# Side-chain edits in a minibinder for cyclic pyranopterin monophosphate synthase

The target was cyclic pyranopterin monophosphate synthase, an enzyme of molybdenum cofactor biosynthesis.

Target sequence: MSGLTHFDESGRAHMVDVSEKPVTARVAVARGAVKMSAETLALVTEGRAEKGDVLGVARLAGIMGAKRTADLIPLCHPLPITKVALELTADPALPGVVVEATVKTGGQTGVEMEALTAVSVACLTIYDMVKAVEKGMEITGIRLLLKEGGKSGRFEASA

Starting minibinder, 63 residues: EDFIERNFKIIEYQDGGETKYKVVFLADGKPANIIVDDKELAEKLLAMALELYEAGWKREESN

In silico complex, binder last:
Amino acid sequence: MSGLTHFDESGRAHMVDVSEKPVTARVAVARGAVKMSAETLALVTEGRAEKGDVLGVARLAGIMGAKRTADLIPLCHPLPITKVALELTADPALPGVVVEATVKTGGQTGVEMEALTAVSVACLTIYDMVKAVEKGMEITGIRLLLKEGGKSGRFEASA
Amino acid sequence: EDFIERNFKIIEYQDGGETKYKVVFLADGKPANIIVDDKELAEKLLAMALELYEAGWKREESN
Repeated sequence: MSGLTHFDESGRAHMVDVSEKPVTARVAVARGAVKMSAETLALVTEGRAEKGDVLGVARLAGIMGAKRTADLIPLCHPLPITKVALELTADPALPGVVVEATVKTGGQTGVEMEALTAVSVACLTIYDMVKAVEKGMEITGIRLLLKEGGKSGRFEASA
Repeated sequence: EDFIERNFKIIEYQDGGETKYKVVFLADGKPANIIVDDKELAEKLLAMALELYEAGWKREESN
């Protein structure tokens, strides 16, 4: 007779789920690129750029950009920080450096602006450190690739 | 002496007759460094790294 008590509790739990709004994880991925000549890219990747480790400096600057998004973008509010990752990759076919930022939070607001800001600041930093070699570099293709969580659901950009 | 001074510092050294600056810091609790050849840039990077550390920003880690 006593084994049925746990069954009843499982059944009643279904009704409670309808009345509560859960906090969902928020993820955003953004990408951009700095186009440059193959010769300039070689200097960047070999660590021979005039001012040092271009990709390392740009990664740190991009993470700071994500942190400071609310200071720069007037409609953004400060968010609790969970994770910020930047991948900066040499792409010989472009040629140039591809920058991708992934931002995650457990908060109530999306983090797409943080991801876009991180990419933008990283690209600007690459340009600034390398401009003595090539002023004609192009920052291009800054866009949102993925947004997950929240009311509007999943967004994923086409390839 | 203290934890911050040991883990957040600039090491100046010579490499092939050129002065280099190794910025030593913790990224998401792990040792990291950036090498640059401008002292003012090194100082700014160290300040940025310390600010991020104190704010608790975390990097995504691979398994």

The site centred on a target helix bearing Gly56, Val57, Leu60, Ala61, Ile63 and Met64, along with the basic Arg59, Lys67 and Arg68. It was flanked by a loop running from Gly47 to Asp53 and a strand running from Thr82 to Ala85.

Each round edited the template, meaning the best design so far. All structures and binding effects were computed estimates that would need confirming by experiment.

## Round 1: D37K

Binder Asp37, in a loop, lay against target Lys51. D37K was predicted to strengthen binding greatly, and the variant became the template. Lys37 hydrogen-bonded to the backbone of target Ala49, paired its own backbone with Lys51 and touched Gly52, while binder Asp38 gained a salt bridge to Lys51. Firmer anchoring of this target loop probably explained the gain.

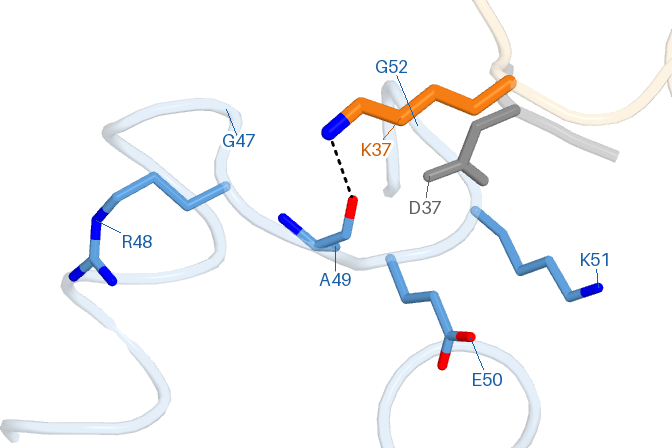
D37K beside target Gly47 to Gly52, with the old side chain gray, the new one orange and target residues blue. In every panel, a dashed line is a polar contact in that particular model; the description keeps to bonds found in a majority of the models.

## Round 2: A49V

Ala49, in the binder's second helix, grazed target Leu60. The thing to know about A49V was that it weakened the modelled interaction, so it was dropped. Valine met Leu60 more fully, but binder Asp38 lost its salt bridge to target Lys51. Helices generally suit alanine better than β-branched valine, which may have contributed.

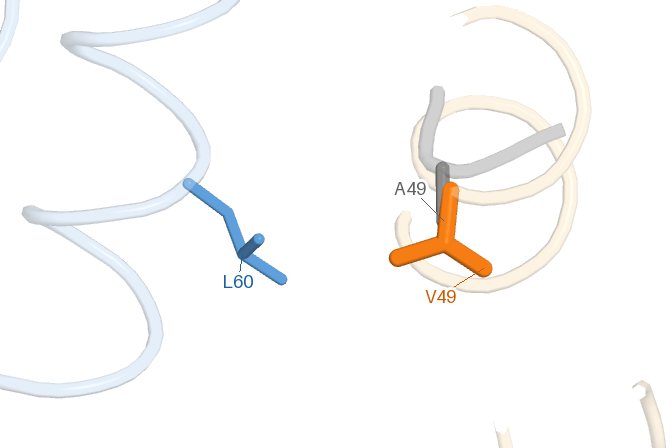
A49V beside target Leu60.

## Round 3: I34Q

Ile34, in the binder's third strand, covered target Gly56, Val57 and Leu60. The I34Q variant was a far weaker predicted binder than the template and was set aside. Glutamine hydrogen-bonded to target Asp53 and kept Gly56, but left Val57 and Leu60. The pose shifted, and binder Lys37 lost its bond to target Ala49. The polar contact apparently could not replace hydrophobic cover.

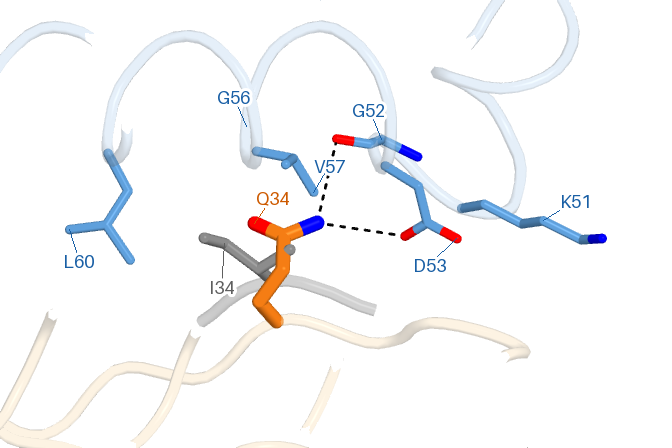
I34Q with target Asp53, Gly56, Val57 and Leu60.

## Round 4: W57I and E61W

In the template, neither Trp57 nor Glu61 of the binder's C-terminal loop held a steady target contact. The W57I and E61W variant was compared with it, and its predicted binding was judged better. Both edits were carried forward.

In a shifted pose, Ile57 met target Lys67 and Val84, and Trp61 lay across target Gly56, Arg59, Leu60 and Ile63. Binder Glu51 gained a salt bridge to Lys67, and binder Lys58 a backbone hydrogen bond to target Thr82, though the Asp38 salt bridge was lost. Added nonpolar burial probably helped, but neither edit could be credited alone.

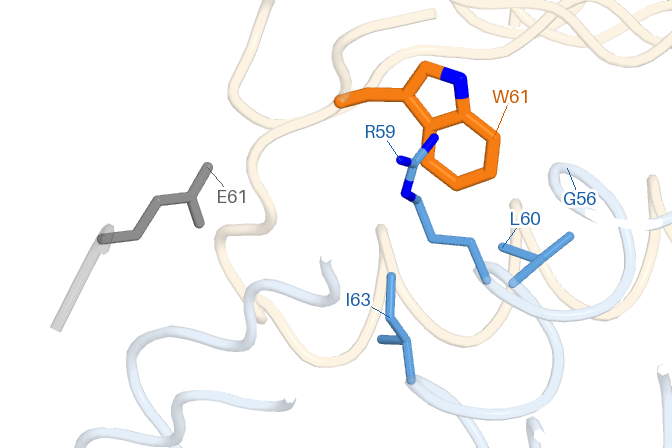
E61W with target Gly56, Arg59, Leu60 and Ile63, the old binder laid onto the new pose.

## Round 5: E60H

Binder Glu60, in the same loop, leaned on target Lys83 and formed a salt bridge with it. With E60H, predicted affinity was retained, and the template stood. Histidine touched target Ala85 and made a backbone hydrogen bond with Val84, suggesting that the salt bridge was dispensable.

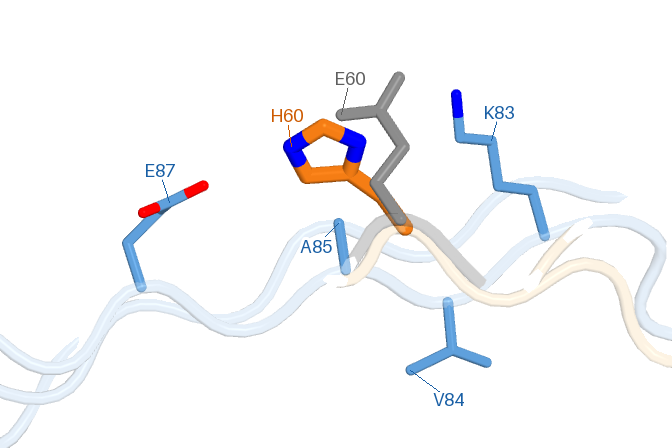
E60H with target Lys83, Val84 and Ala85.

## Round 6: L52I and N63Y

Leu52, in the binder's second helix, contacted target Ile63, Met64 and Lys67, while the binder's terminal Asn63 brushed target Arg59. Together, L52I and N63Y were expected to weaken the complex, and neither was kept.

Ile52 traded Lys67 for target Leu60, and Tyr63 found no stable partner. Binder Lys58 lost its contacts with target Thr82 and Lys83, and binder Ile34 left target Val57. Branching at position 52 may have disturbed the fit, although the edits were not separated.

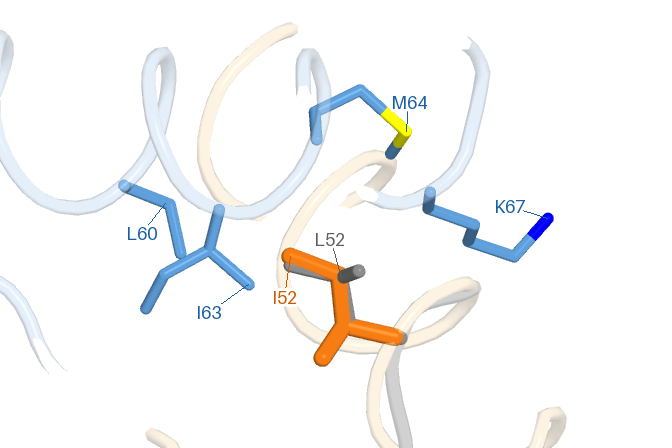
L52I with target Leu60, Ile63, Met64 and Lys67.

## Round 7: K58F and W61F

Binder Lys58 paired its backbone with target Thr82 and Val84 and touched Lys83, while binder Trp61 covered target Gly56, Arg59, Leu60 and Ile63. K58F with W61F left predicted binding about unchanged and was not adopted.

Phe61 made no lasting contact, but Phe58 reached Leu60 and Ile63. Binder Arg59 and Glu60 lost their contacts with target Ile63 and Lys83, respectively. One aromatic ring may have compensated for another on the same patch.

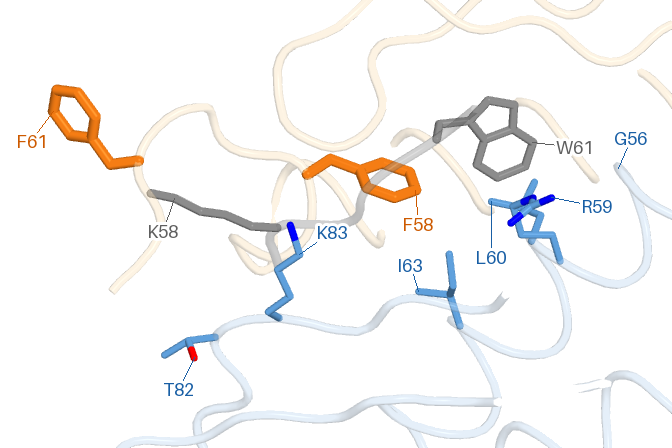
K58F and W61F with target Leu60, Ile63, Thr82 and Lys83.

## Round 8: R59Q

The binder's loop residue Arg59 rested on target Ile63. The point about R59Q was that it left the computed interaction essentially alone, so the template stayed. Glutamine also rested on Ile63, suggesting that the contact needed no positive charge.

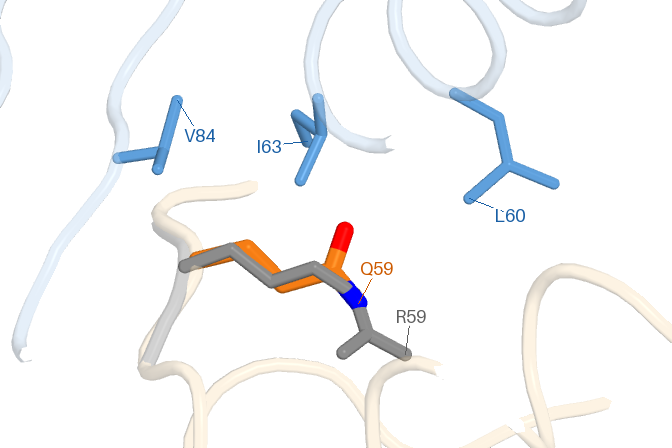
R59Q with target Leu60, Ile63 and Val84.

## Round 9: R59M

Binder Arg59, still against target Ile63, was next replaced by methionine. The R59M variant was a stronger predicted binder and became the template. Met59 reached target Leu60 as well as Ile63, although binder Ile34 lost touch with target Val57. A flexible nonpolar chain probably suited this patch better than the polar ends of arginine or glutamine.

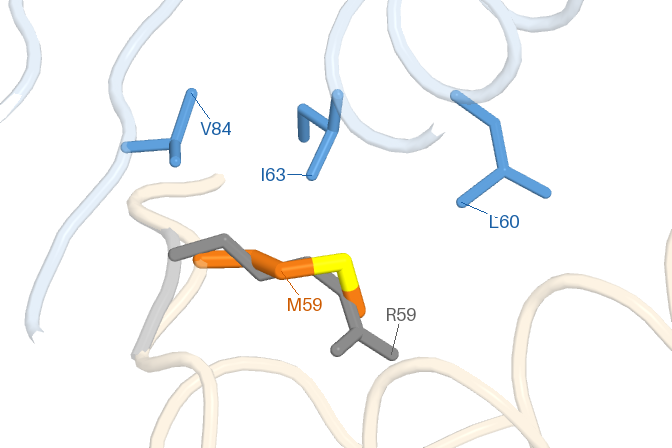
R59M with target Leu60, Ile63 and Val84.

## Round 10: K58A

Binder Lys58 touched target Lys83 and shared backbone hydrogen bonds with Thr82 and Val84. Set against the template, K58A was judged equivalent in predicted binding and was not taken up. Alanine preserved all these contacts, so the main chain seemed to do the work.

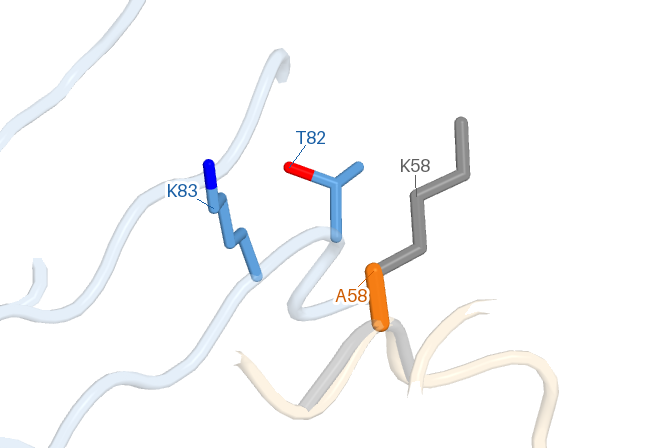
K58A with target Thr82 and Lys83.

## Round 11: I34D

Binder Ile34 now sat against target Gly56 and Leu60. With I34D, predicted affinity diminished, and isoleucine stayed. Aspartate kept Gly56 and hydrogen-bonded to the backbone of target Val57, but lost Leu60 and lay near the like charge of target Asp53. Binder Trp61 also left target Ile63. As with glutamine, lost hydrophobic contact was the likely cost, perhaps compounded here by repulsion.

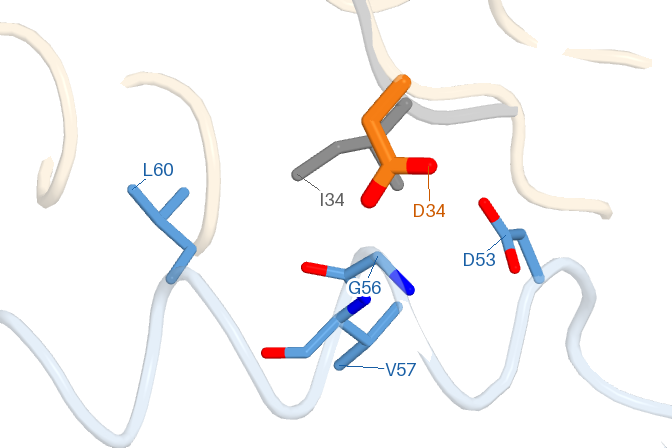
I34D with target Asp53, Gly56, Val57 and Leu60.

## Round 12: E60A

In this template, binder Glu60 touched target Lys83 and Ala85, with a salt bridge to Lys83 and a backbone hydrogen bond to Val84. E60A was expected to leave the complex about as stable, and the template stood. Alanine gave up Lys83 but kept the rest, again implying that the charge pair added little.

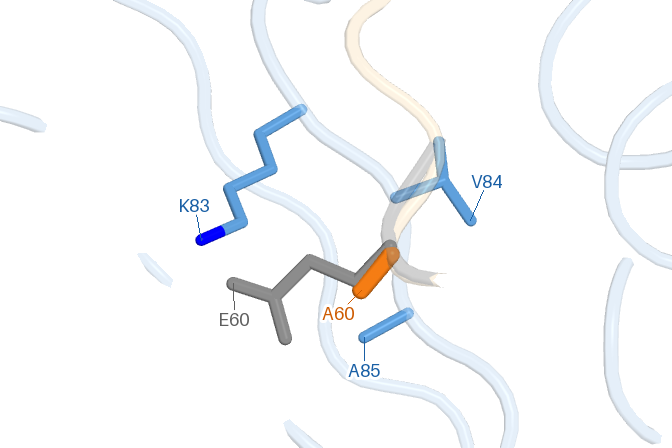
E60A with target Lys83, Val84 and Ala85.

## Round 13: N33S and S62H

Asn33, in the binder's third strand, had no regular target partner, and binder Ser62 only skimmed target Arg59. N33S with S62H left modelled binding much the same, and neither was retained. Ser33 stayed out of contact, while His62 gained a backbone hydrogen bond to target Arg59 with no evident benefit.

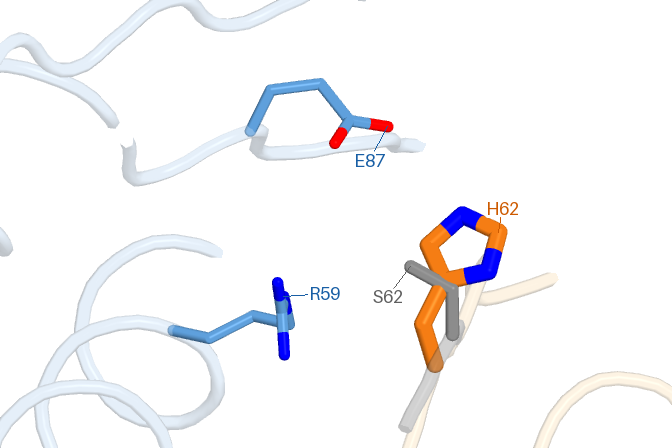
S62H with target Arg59 and Glu87.

## Round 14: I35L

Binder Ile35, also in the third strand, paired its backbone with target Asp53. The thing to know about I35L was that it hardly altered the predicted interaction, leaving the template in place. Leucine kept the bond, as might be expected of a main-chain contact, though binder Lys37 slipped off target Gly52.

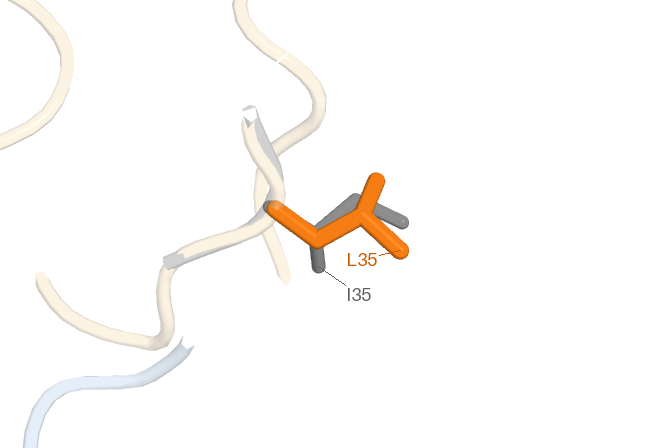
I35L, with no target residue close enough to draw.

## Round 15: V36Y

Val36, in the same binder strand, lightly contacted target Lys51, Gly52, Asp53 and Val57. The V36Y variant was a weaker predicted binder than the template and was discarded.

Tyrosine pressed against target Asp53 and Met129, and binder Ile34, Lys37 and Ala49 gained contacts with target Val57, Glu50 and Leu60, respectively. However, Lys37 lost its hydrogen bond to target Ala49 and its contact with Gly52. The bulky ring probably unsettled that anchor.

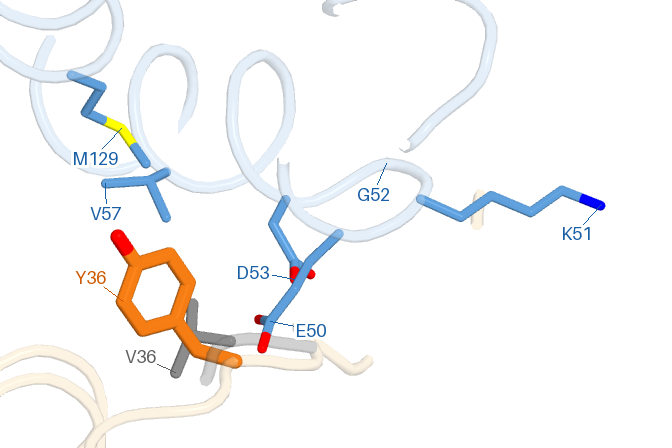
V36Y with target Glu50 to Asp53, Val57 and Met129.

## Round 16: I34K and G56N

Binder Ile34 covered target Gly56 and Leu60, while the binder's own Gly56, in a loop, grazed target Ile81 and Thr82. The I34K and G56N variant was judged far worse than the template in predicted binding and was dropped.

Lys34 formed a salt bridge with target Asp53 but left Leu60, and Asn56 held no steady contact. Binder Ile57 and Glu60 lost target Val84, and binder Trp61 lost target Ile63. The result fitted the other polar replacements at position 34, though removing a flexible glycine may also have distorted the loop.

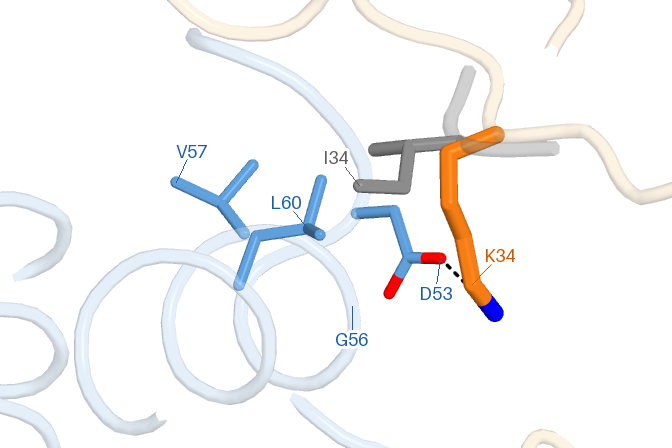
I34K with target Asp53, Gly56, Val57 and Leu60.

## Round 17: E60K

E60K reversed the charge of binder Glu60, the salt-bridge partner of target Lys83. Predicted affinity held level, and the template stayed. Lysine lost Lys83 but kept the backbone bond to target Val84 and the contact with Ala85, which apparently sufficed.

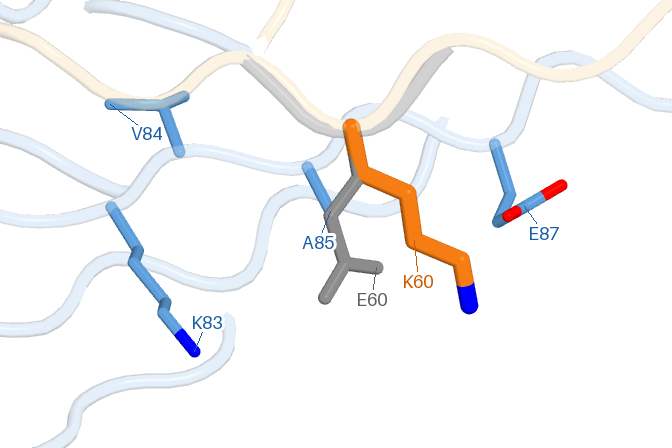
E60K with target Lys83, Val84, Ala85 and Glu87.

## Round 18: E60W

E60W placed a large ring where binder Glu60 met target Lys83, Val84 and Ala85. It was expected to leave the strength of the complex unchanged and was not carried forward. Tryptophan made the same contacts as alanine had, so its extra bulk seemed to go unused.

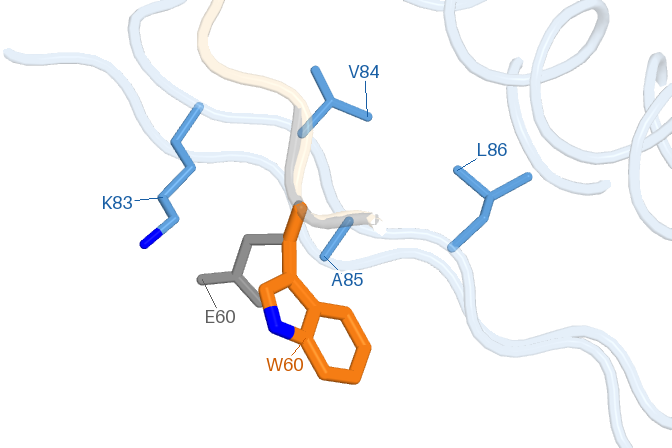
E60W with target Lys83 to Leu86.

## Round 19: Y13F and I35V

Tyr13, in the binder's first strand, had no persistent target contact, and binder Ile35 bonded to the backbone of target Asp53. Y13F with I35V left computed binding about unchanged, and the template stood. Phe13 remained unengaged and Val35 kept the backbone bond, which appeared indifferent to the aliphatic side chains tried.

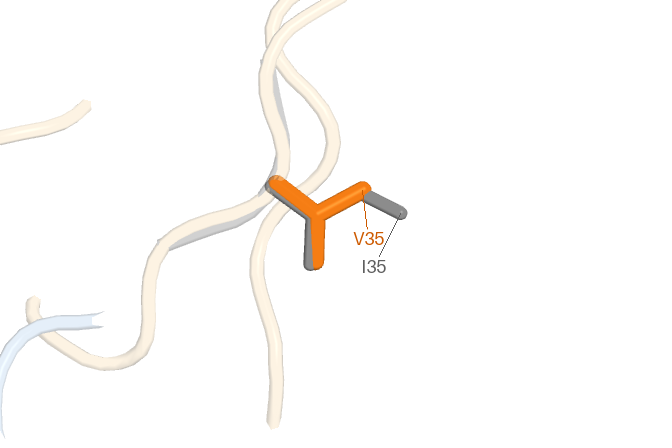
I35V, with no target residue near enough to show.

## The best design

The best design carried D37K, W57I, R59M and E61W. It had a confidently modelled interface and was predicted to bind far better than the start.

Final sequence: EDFIERNFKIIEYQDGGETKYKVVFLADGKPANIIVKDKELAEKLLAMALELYEAGIKMEWSN

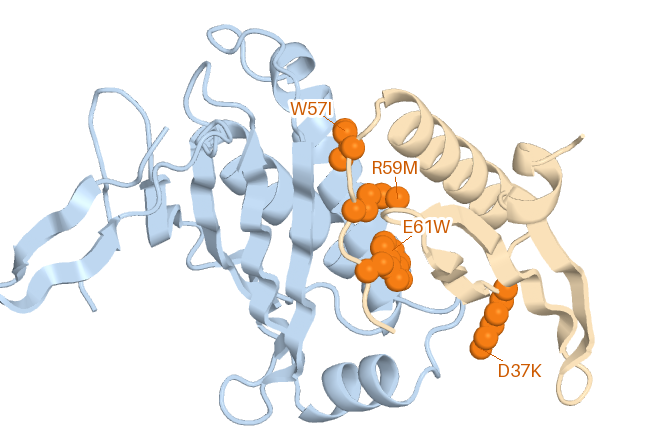
The final complex, with the target pale blue, the binder pale orange and the side chains changed from the start as orange spheres.

## What this target wants from a binder

The predictions favored nonpolar cover over the target helix, especially Leu60, Ile63 and Met64. Binder Ile34, Leu45, Met48, Leu52, Met59 and Trp61 supplied it, with the clearest evidence for isoleucine at 34 and methionine at 59. Ile57 and Trp61 were favored as a pair. Binder Leu45 and Met48 were never varied, nor was Glu51, which formed salt bridges with target Lys67 and Arg68.

At the flanks, the predictions favored lysine at binder position 37 to grip the target loop. Binder positions 35, 58 and 60 made backbone hydrogen bonds and tolerated other side chains, with position 60 accepting small, aromatic and oppositely charged ones.

They disfavored polar or charged residues at binder position 34, tyrosine at 36, valine at 49, and L52I combined with N63Y. A new contact was no guarantee of stronger predicted binding, particularly when it cost hydrophobic cover or an existing backbone bond.